User: The target is VacJ from a Cytophagales bacterium.

Target sequence: MKITPIQDPGEEPLTVNRGIITVIPKQPFFEWFNKLAPDMPVQLEEFKENNGYLVTGNFADWEKVLKDNYRTMFENELWGMWTEPADWPVPRTFGLFKDWFDTKVSAIVYDLGSGPLQQQRG

Starting nanobody, numbered sequentially along the chain: QVQLQESGGGLVQAGGSLRLSCAASGTLIFRYHMGWYRQAPGKEREFVAAIIRRGPANYADSVKGRFTISRDNAKNTVYLQMNSLKPEDTAVYYCAVFRGGGRLDVPVEYWGQGTQVTVSS

Predicted structure:
């Protein structure tokens, strides 16, 4: 199938062969950060963006997809705010993940960009 | 490898305004908390402002209401808008980047070279 940007009326945008999980931090996440960095507090309402995670899996069973990926997502959310793992919550169970984060999921992700998707490391 | 270059400093009369810029190379600033510090002659380097990755800005009490930190991820640049400048704001201003933690609790990962701000009465 040829991947083409939307230029004509009536064509559906192209999709990618991934689902997406959007991770939305909840109050416990902010309480954790604010305890570590009390001079620079963050309120839940002040967060400007939420991270999206492209995933594969059986999207008829989102609970399993979340359970297979939560550890990576949890660690990445913590790392983005505090780089010392000794100060991260332990144990980082799936139950704790669900207490600290809401998620929004989609099996369909439209790619409105031009050119091929690229992956990068920092 | 990572470099921070400040600009926009200079001489200004009290009550005036300046906008400092900190252009980053060798990394993408959206991955970091960003800060501004300053050092007056004979004094210790002190915190001015920080912007938390994905979050709000925080300010030293001495600059609240007068200074605004912001970032433009597309230009890989952080700014410090300084209004209502006072002679006490005279200092070399340094850009700083760090990942994780409050501005006082973690080492700054990278410092800029500094830009002089002089406020005359």
């Amino acid at each position: 199938m040829k991947i083409t940007p939307i230029q004509d009326p009536g064509e559906e945008p192209l999709t990618v062969n991934r689902g997406i999980i959007t991770v939305i931090p909840k109050q416990p996440f902010f309480e954790w950060f604010n305890k570590l960095a009390p001079d620079m507090p963050v309120q839940l309402e002040e967060f400007k963006e939420n991270n999206g995670y492209l995933v594969t899996g059986n999207f008829a069973d989102w609970e399993k997809v979340l359970k297979d990926n939560y550890r990576t997502m949890f660690e990445n959310e913590l790392w983005g705010m505090w780089t010392e793992p000794a100060d991260w919550p332990v144990p980082r169970t799936f139950g704790l993940f669900k207490d600290w984060f809401d998620t929004k999921v989609s099996a369909i992700v439209y790619d409105l960009g031009s050119g091929p998707l690229q992956q990068q490391r920092g | 490898q990572v470099q921070l270059q400040e600009s926009g400093g200079g001489l200004v009369q009290a009550g005036g305004s300046l906008r400092l810029s900190c252009a980053a190379s060798g990394t993408l600033i959206f991955r970091y908390h960003m800060g501004w510090y300053r050092q007056a002659p004979g004094k210790e380097r002190e915190f001015v402002a920080a912007i938390i990755r994905r979050g709000p800005a925080n300010y030293a009490d001495s600059v609240k209401g007068r200074f605004t930190i912001s970032r433009d991820n597309a230009k890989n640049t952080v700014y410090l808008q300084m209004n209502s400048l006072k002679p006490e704001d005279t200092a070399v201003y340094y850009c700083a980047v760090f990942r994780g933690g409050g501005r006082l609790d973690v080492p700054v990962e990278y410092w800029g070279q500094g830009t002089q701000v002089t406020v005359s009465s």

Advisor: Every structure and binding outcome here comes from prediction, with nothing measured.

User: What does G101L do to the nanobody?

Advisor: The modelled interface improves, and this mutant becomes the parent sequence. In CDR3, G101 only grazes the target. L101 nestles against the target's F33, M40 and W82, and its backbone hydrogen-bonds with M81 and T83. Leucine probably fills a hydrophobic patch and steadies the loop. Meanwhile, the binder's H33 shifts its hydrogen bond from the backbone of target M81 to that of G80.

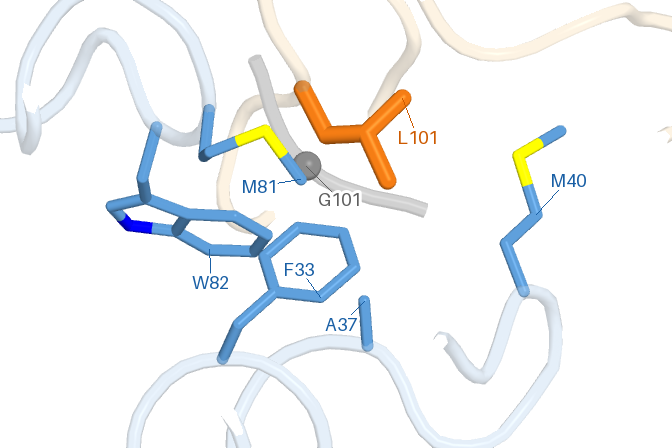
G101L near target F33, M40, M81 and W82, with the old side chain gray, the new one orange and target residues blue. In every panel, a dashed line is a polar contact in that particular model; the text follows the consensus of the predictions, so the two can differ.

User: And R54N, in CDR2?

Advisor: The modelled interface deteriorates sharply, so R54 stays. The arginine lies along the target's F47 and E49, pairs backbones with K48 and forms a salt bridge with E77. The mutant has no reliable predicted placement. Asparagine may be too short to cover this surface and reach a polar partner.

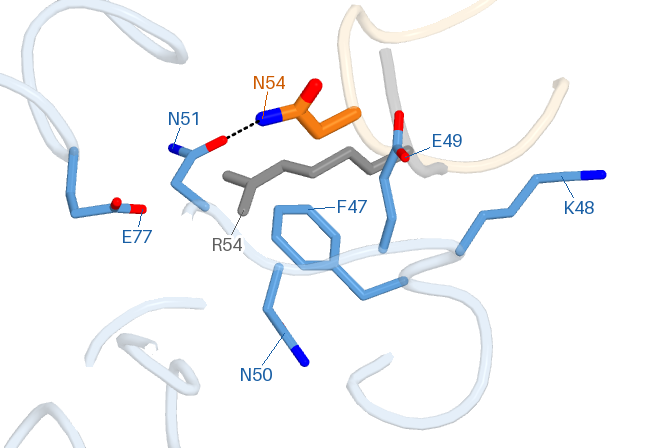
R54N beside target F47, K48, E49 and E77.

User: How does R31S/R103K fare?

Advisor: It makes the modelled interface deteriorate and is dropped. R31 in CDR1 rests against target Q120, while R103 in CDR3 forms a salt bridge with target D87. The mutant cannot be positioned with confidence. Lysine keeps the charge without arginine's broad hydrogen-bonding tip, but either edit could be responsible.

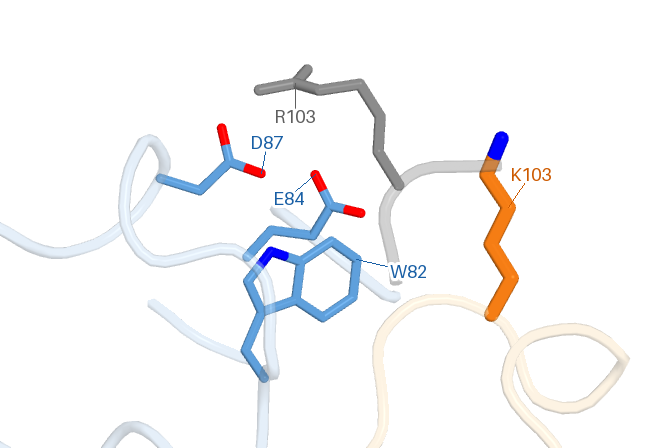
R103K near target W82, E84 and D87, with the mutant laid onto the parent's pose.

User: What about I52W?

Advisor: With this edit the modelled interface improves, giving a new parent sequence. I52 in CDR2 contacts the target's V42 and M81. Tryptophan keeps both and also reaches F33, so its broad ring seems to fill the hydrophobic space better. Nearby, binder P56 gains contact with target F47, and binder N58 hydrogen-bonds to the backbone of target P41.

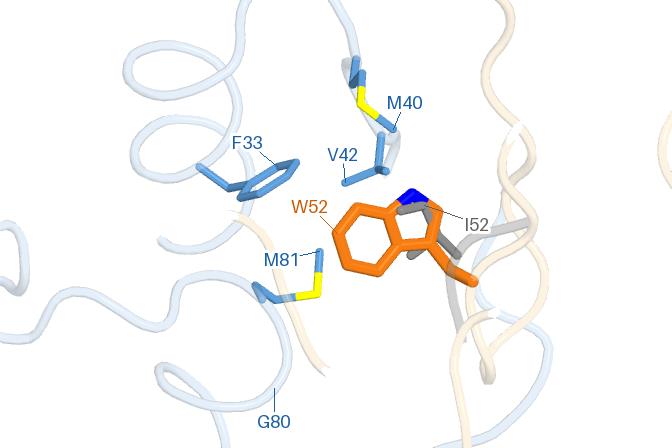
I52W among target F33, M40, V42 and M81.

User: What happens with R99F/L101G/P107G in CDR3?

Advisor: The modelled interface deteriorates, and the parent sequence stands. Position 99 trades a hydrogen bond to the backbone of target G122 for contact with W79, and position 107 loses its faint touch on T83. G101 keeps only the backbone pairing with M81. The binder's R103 also loses its salt bridge. Removing leucine is a plausible cause, given its earlier benefit, though the other edits may contribute.

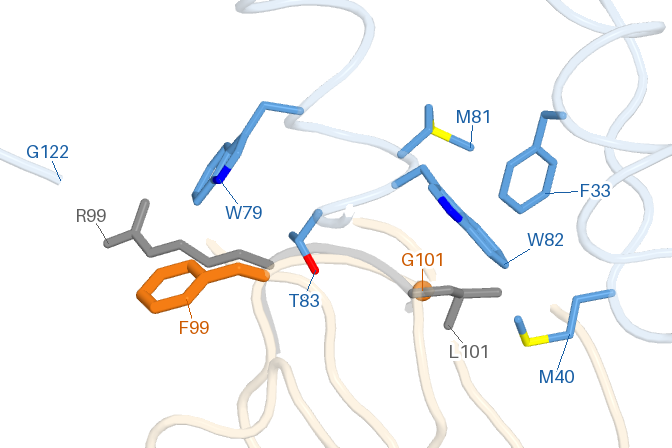
L101G and R99F with target F33, M40, W79, W82 and G122.

User: Does I29V matter?

Advisor: The modelled interface is essentially unchanged, so I29 stays. Neither side chain at this CDR1 position has a lasting target contact, which may explain the tolerance. Binder W52 picks up contact with target M40, without evident benefit.

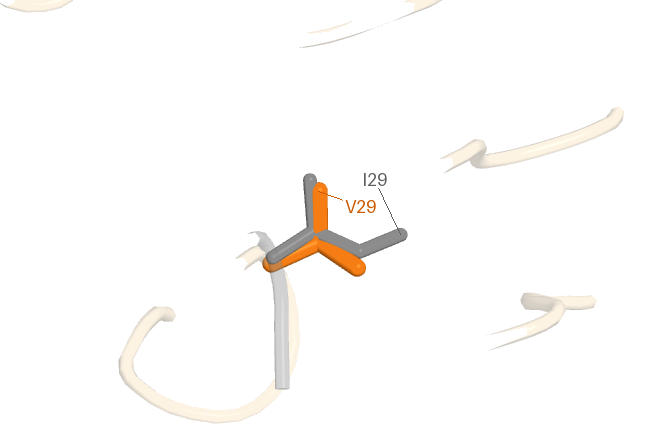
I29V, with no target residue close enough to draw.

User: What does R54Y do?

Advisor: It leaves the modelled interface about level, and the parent sequence keeps R54. Tyrosine preserves the contact with target F47 and the backbone pairing with K48. It gives up the E49 contact and the E77 salt bridge, but meets M81 and hydrogen-bonds to N51. A large side chain with a polar tip apparently serves here even without a charge.

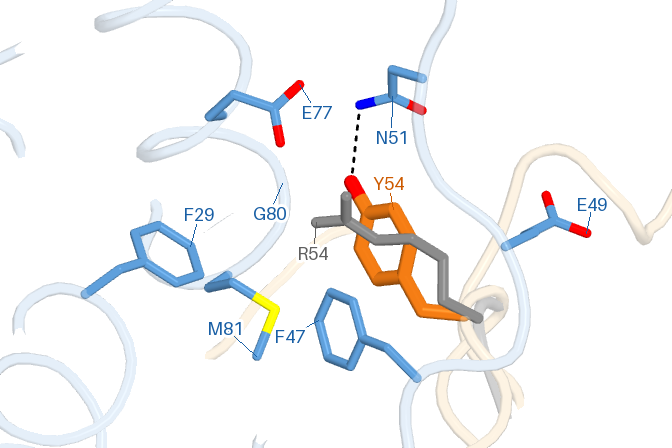
R54Y near target F47, N51, E77 and M81.

User: And R99N/L101P/P107K?

Advisor: A large deterioration of the modelled interface rules this mutant out. No dependable pose remains to compare with the parent's contacts, from R99 to target G122, L101 to the hydrophobic patch and P107 lightly to T83. Proline lacks a backbone NH, so it could disrupt position 101's pairing with M81 and T83, although no edit is tested alone.

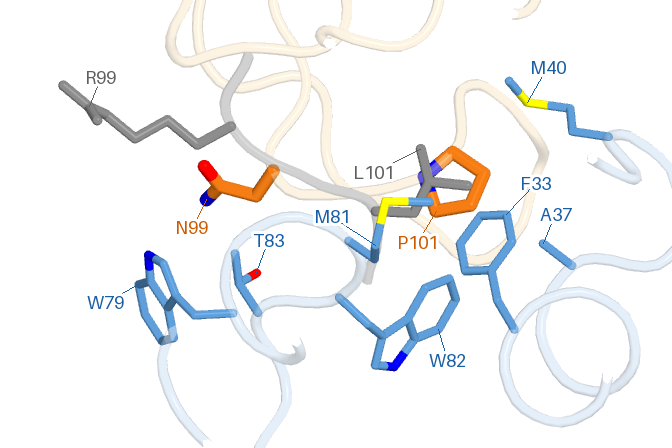
L101P and R99N near target F33, M40, M81, W82 and T83.

User: How about R99L/G102T/P107D?

Advisor: The modelled interface improves, and all three edits enter the parent sequence. L99 gives up the bond to target G122 and only skims W79, G80 and T83. T102 turns glycine's glancing contacts into a firmer one with E84, while D107 hydrogen-bonds to T83, which proline merely brushes. The binder's R103 adds a backbone hydrogen bond to E84. Polar groups plausibly suit this exposed stretch, but the credit cannot be divided.

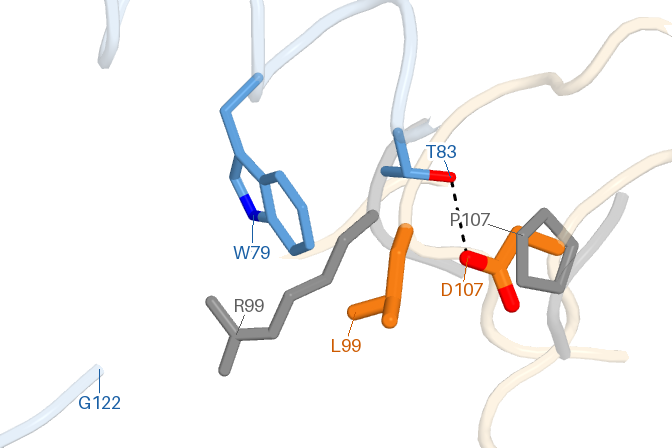
R99L and P107D with target W79, T83 and G122.

User: What comes of Y32N/V106L?

Advisor: This pair improves the modelled interface and is carried forward. Position 32 in CDR1 has no persistent target contact before or after. In CDR3, V106 has none in the parent, whereas the longer leucine reaches target M40. That hydrophobic contact may explain the gain, though an indirect effect of Y32N is possible.

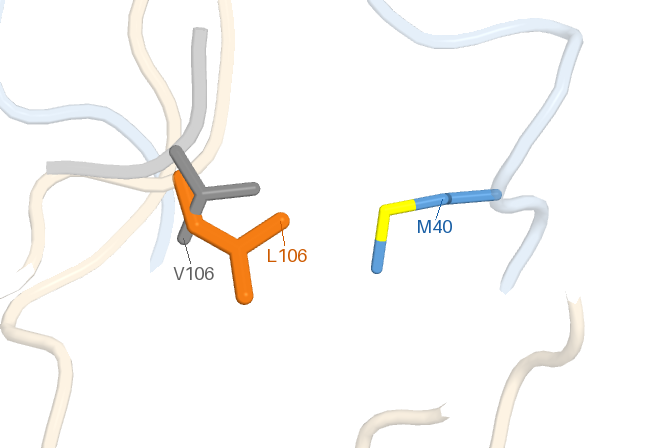
V106L beside target M40.

User: What about A57I?

Advisor: The modelled interface holds steady, and the edit is not kept. A57 in CDR2 makes no regular target contact, and isoleucine only brushes target E46, probably too lightly to matter.

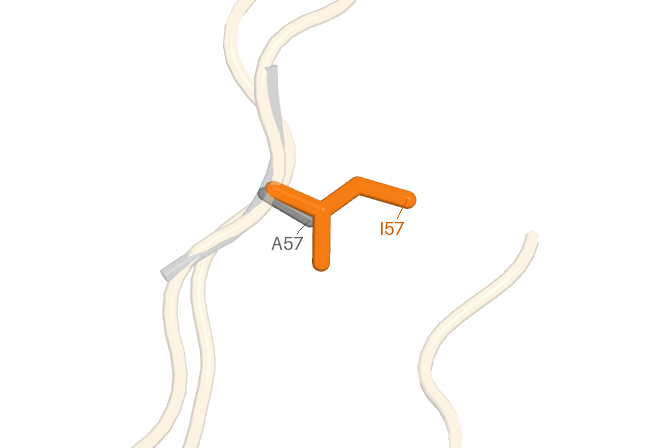
A57I, with no target residue within drawing range.

User: And G100T?

Advisor: Here the modelled interface deteriorates severely, so glycine stays. G100 lightly touches target M81 and T83, and the mutant yields no trustworthy pose. Such faint contacts do not explain the loss. Threonine may crowd the target or prevent a backbone shape that positions the neighbouring L101.

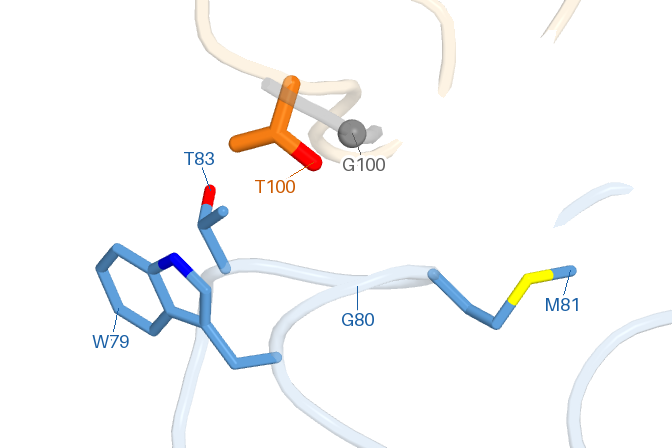
G100T near target W79, G80, M81 and T83.

User: What does R54M/G55Y/D107Y give?

Advisor: The modelled interface deteriorates greatly, leaving the parent sequence in place. The mutant's binding position is uncertain. Methionine cannot reproduce R54's polar side-chain contacts around target E49, N50 and E77. Tyrosine adds bulk where G55 just skirts E46 and K48, and also replaces D107, the hydrogen-bond partner of T83. Any of these could contribute.

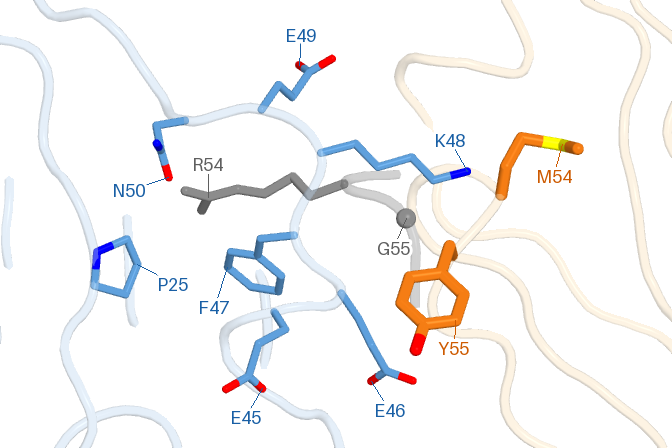
R54M and G55Y near target E46, F47, K48, E49 and N50, with the mutant laid onto the parent's pose.

User: How does W52A fare?

Advisor: It brings a steep deterioration of the modelled interface, and W52 is retained. In this parent, the ring sits against target F33, M40 and M81, while the alanine mutant has no convincing pose. A methyl group likely leaves empty a space that isoleucine partly fills and tryptophan fills better.

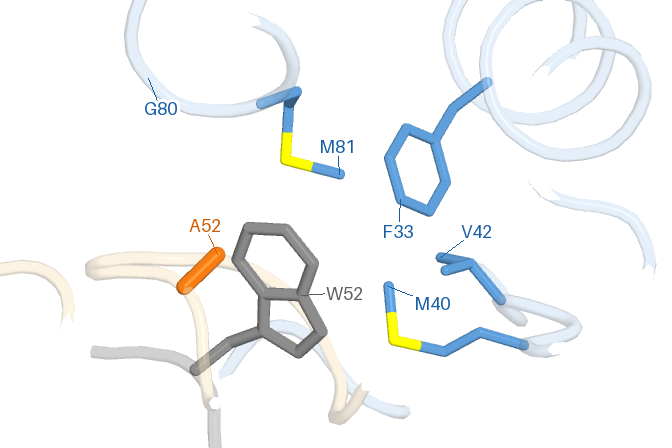
W52A among target F33, M40, V42 and M81.

User: And A57I/N58H?

Advisor: There is little change in the modelled interface, so neither edit is adopted. Position 57 makes no stable contact either way. N58 touches target M40 and hydrogen-bonds to the backbone of P41, while histidine touches and bonds to both. The binder's framework F47 loses its contact with M40, perhaps offsetting the gain.

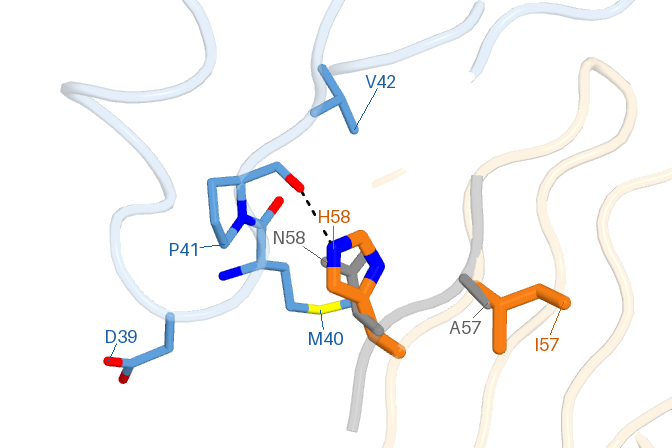
N58H and A57I with target M40, P41 and V42.

User: What does H33N do?

Advisor: The modelled interface stays much the same, and H33 remains. Its hydrogen bond to the backbone of target G80 fades to a light touch with asparagine, and binder W52 loses contact with target M40. Both contacts seem individually dispensable.

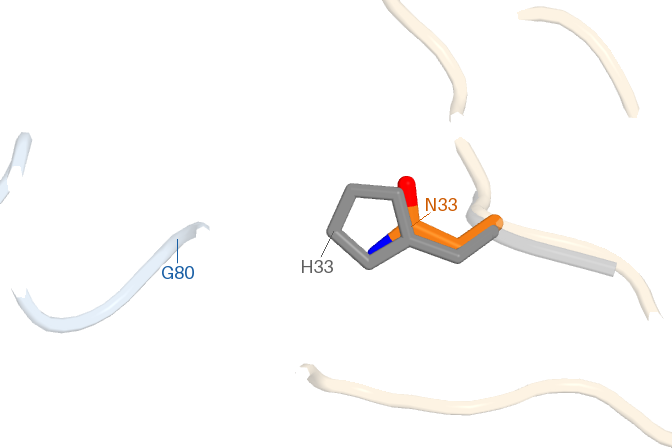
H33N beside target G80.

User: Which design comes out best overall?

Advisor: The one carrying Y32N/I52W/R99L/G101L/G102T/V106L/P107D. Its modelled interface is confidently predicted and greatly improved over the start.

Final sequence: QVQLQESGGGLVQAGGSLRLSCAASGTLIFRNHMGWYRQAPGKEREFVAAIWRRGPANYADSVKGRFTISRDNAKNTVYLQMNSLKPEDTAVYYCAVFLGLTRLDLDVEYWGQGTQVTVSS

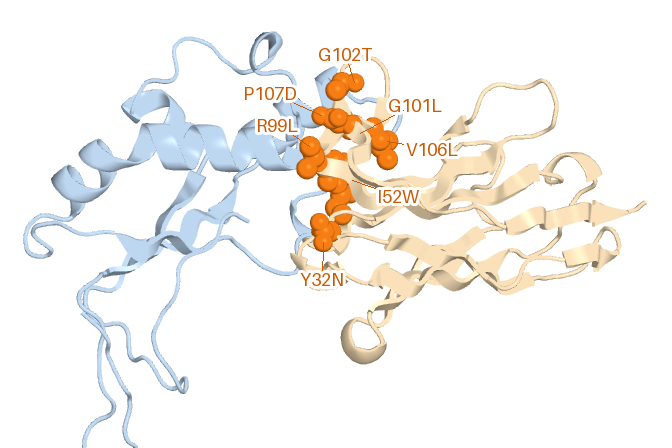
The final complex, with the target pale blue, the binder pale orange and side chains that differ from the start as orange spheres.

User: What does this target want from a binder?

Advisor: The predictions favor hydrophobic coverage of the target's F33, M40, M81 and W82. The clearest support is for a large aromatic at binder position 52 and leucine at 101, whose backbone pairs with target M81 and T83. Leucine at 106 may extend that coverage.

Around this core, they favor a large, polar-tipped side chain at binder position 54, either arginine or tyrosine, lying against target F47. Binder T102, R103 and D107 engage target T83, E84 and D87, though their support comes only from combined edits. Binder positions 29, 33, 57 and 58 tolerate the replacements tried.

The predictions argue against alanine at 52, asparagine at 54 and threonine in place of G100. Less certainly, they also discourage glycine or proline at 101 and replacing R31 and R103 together.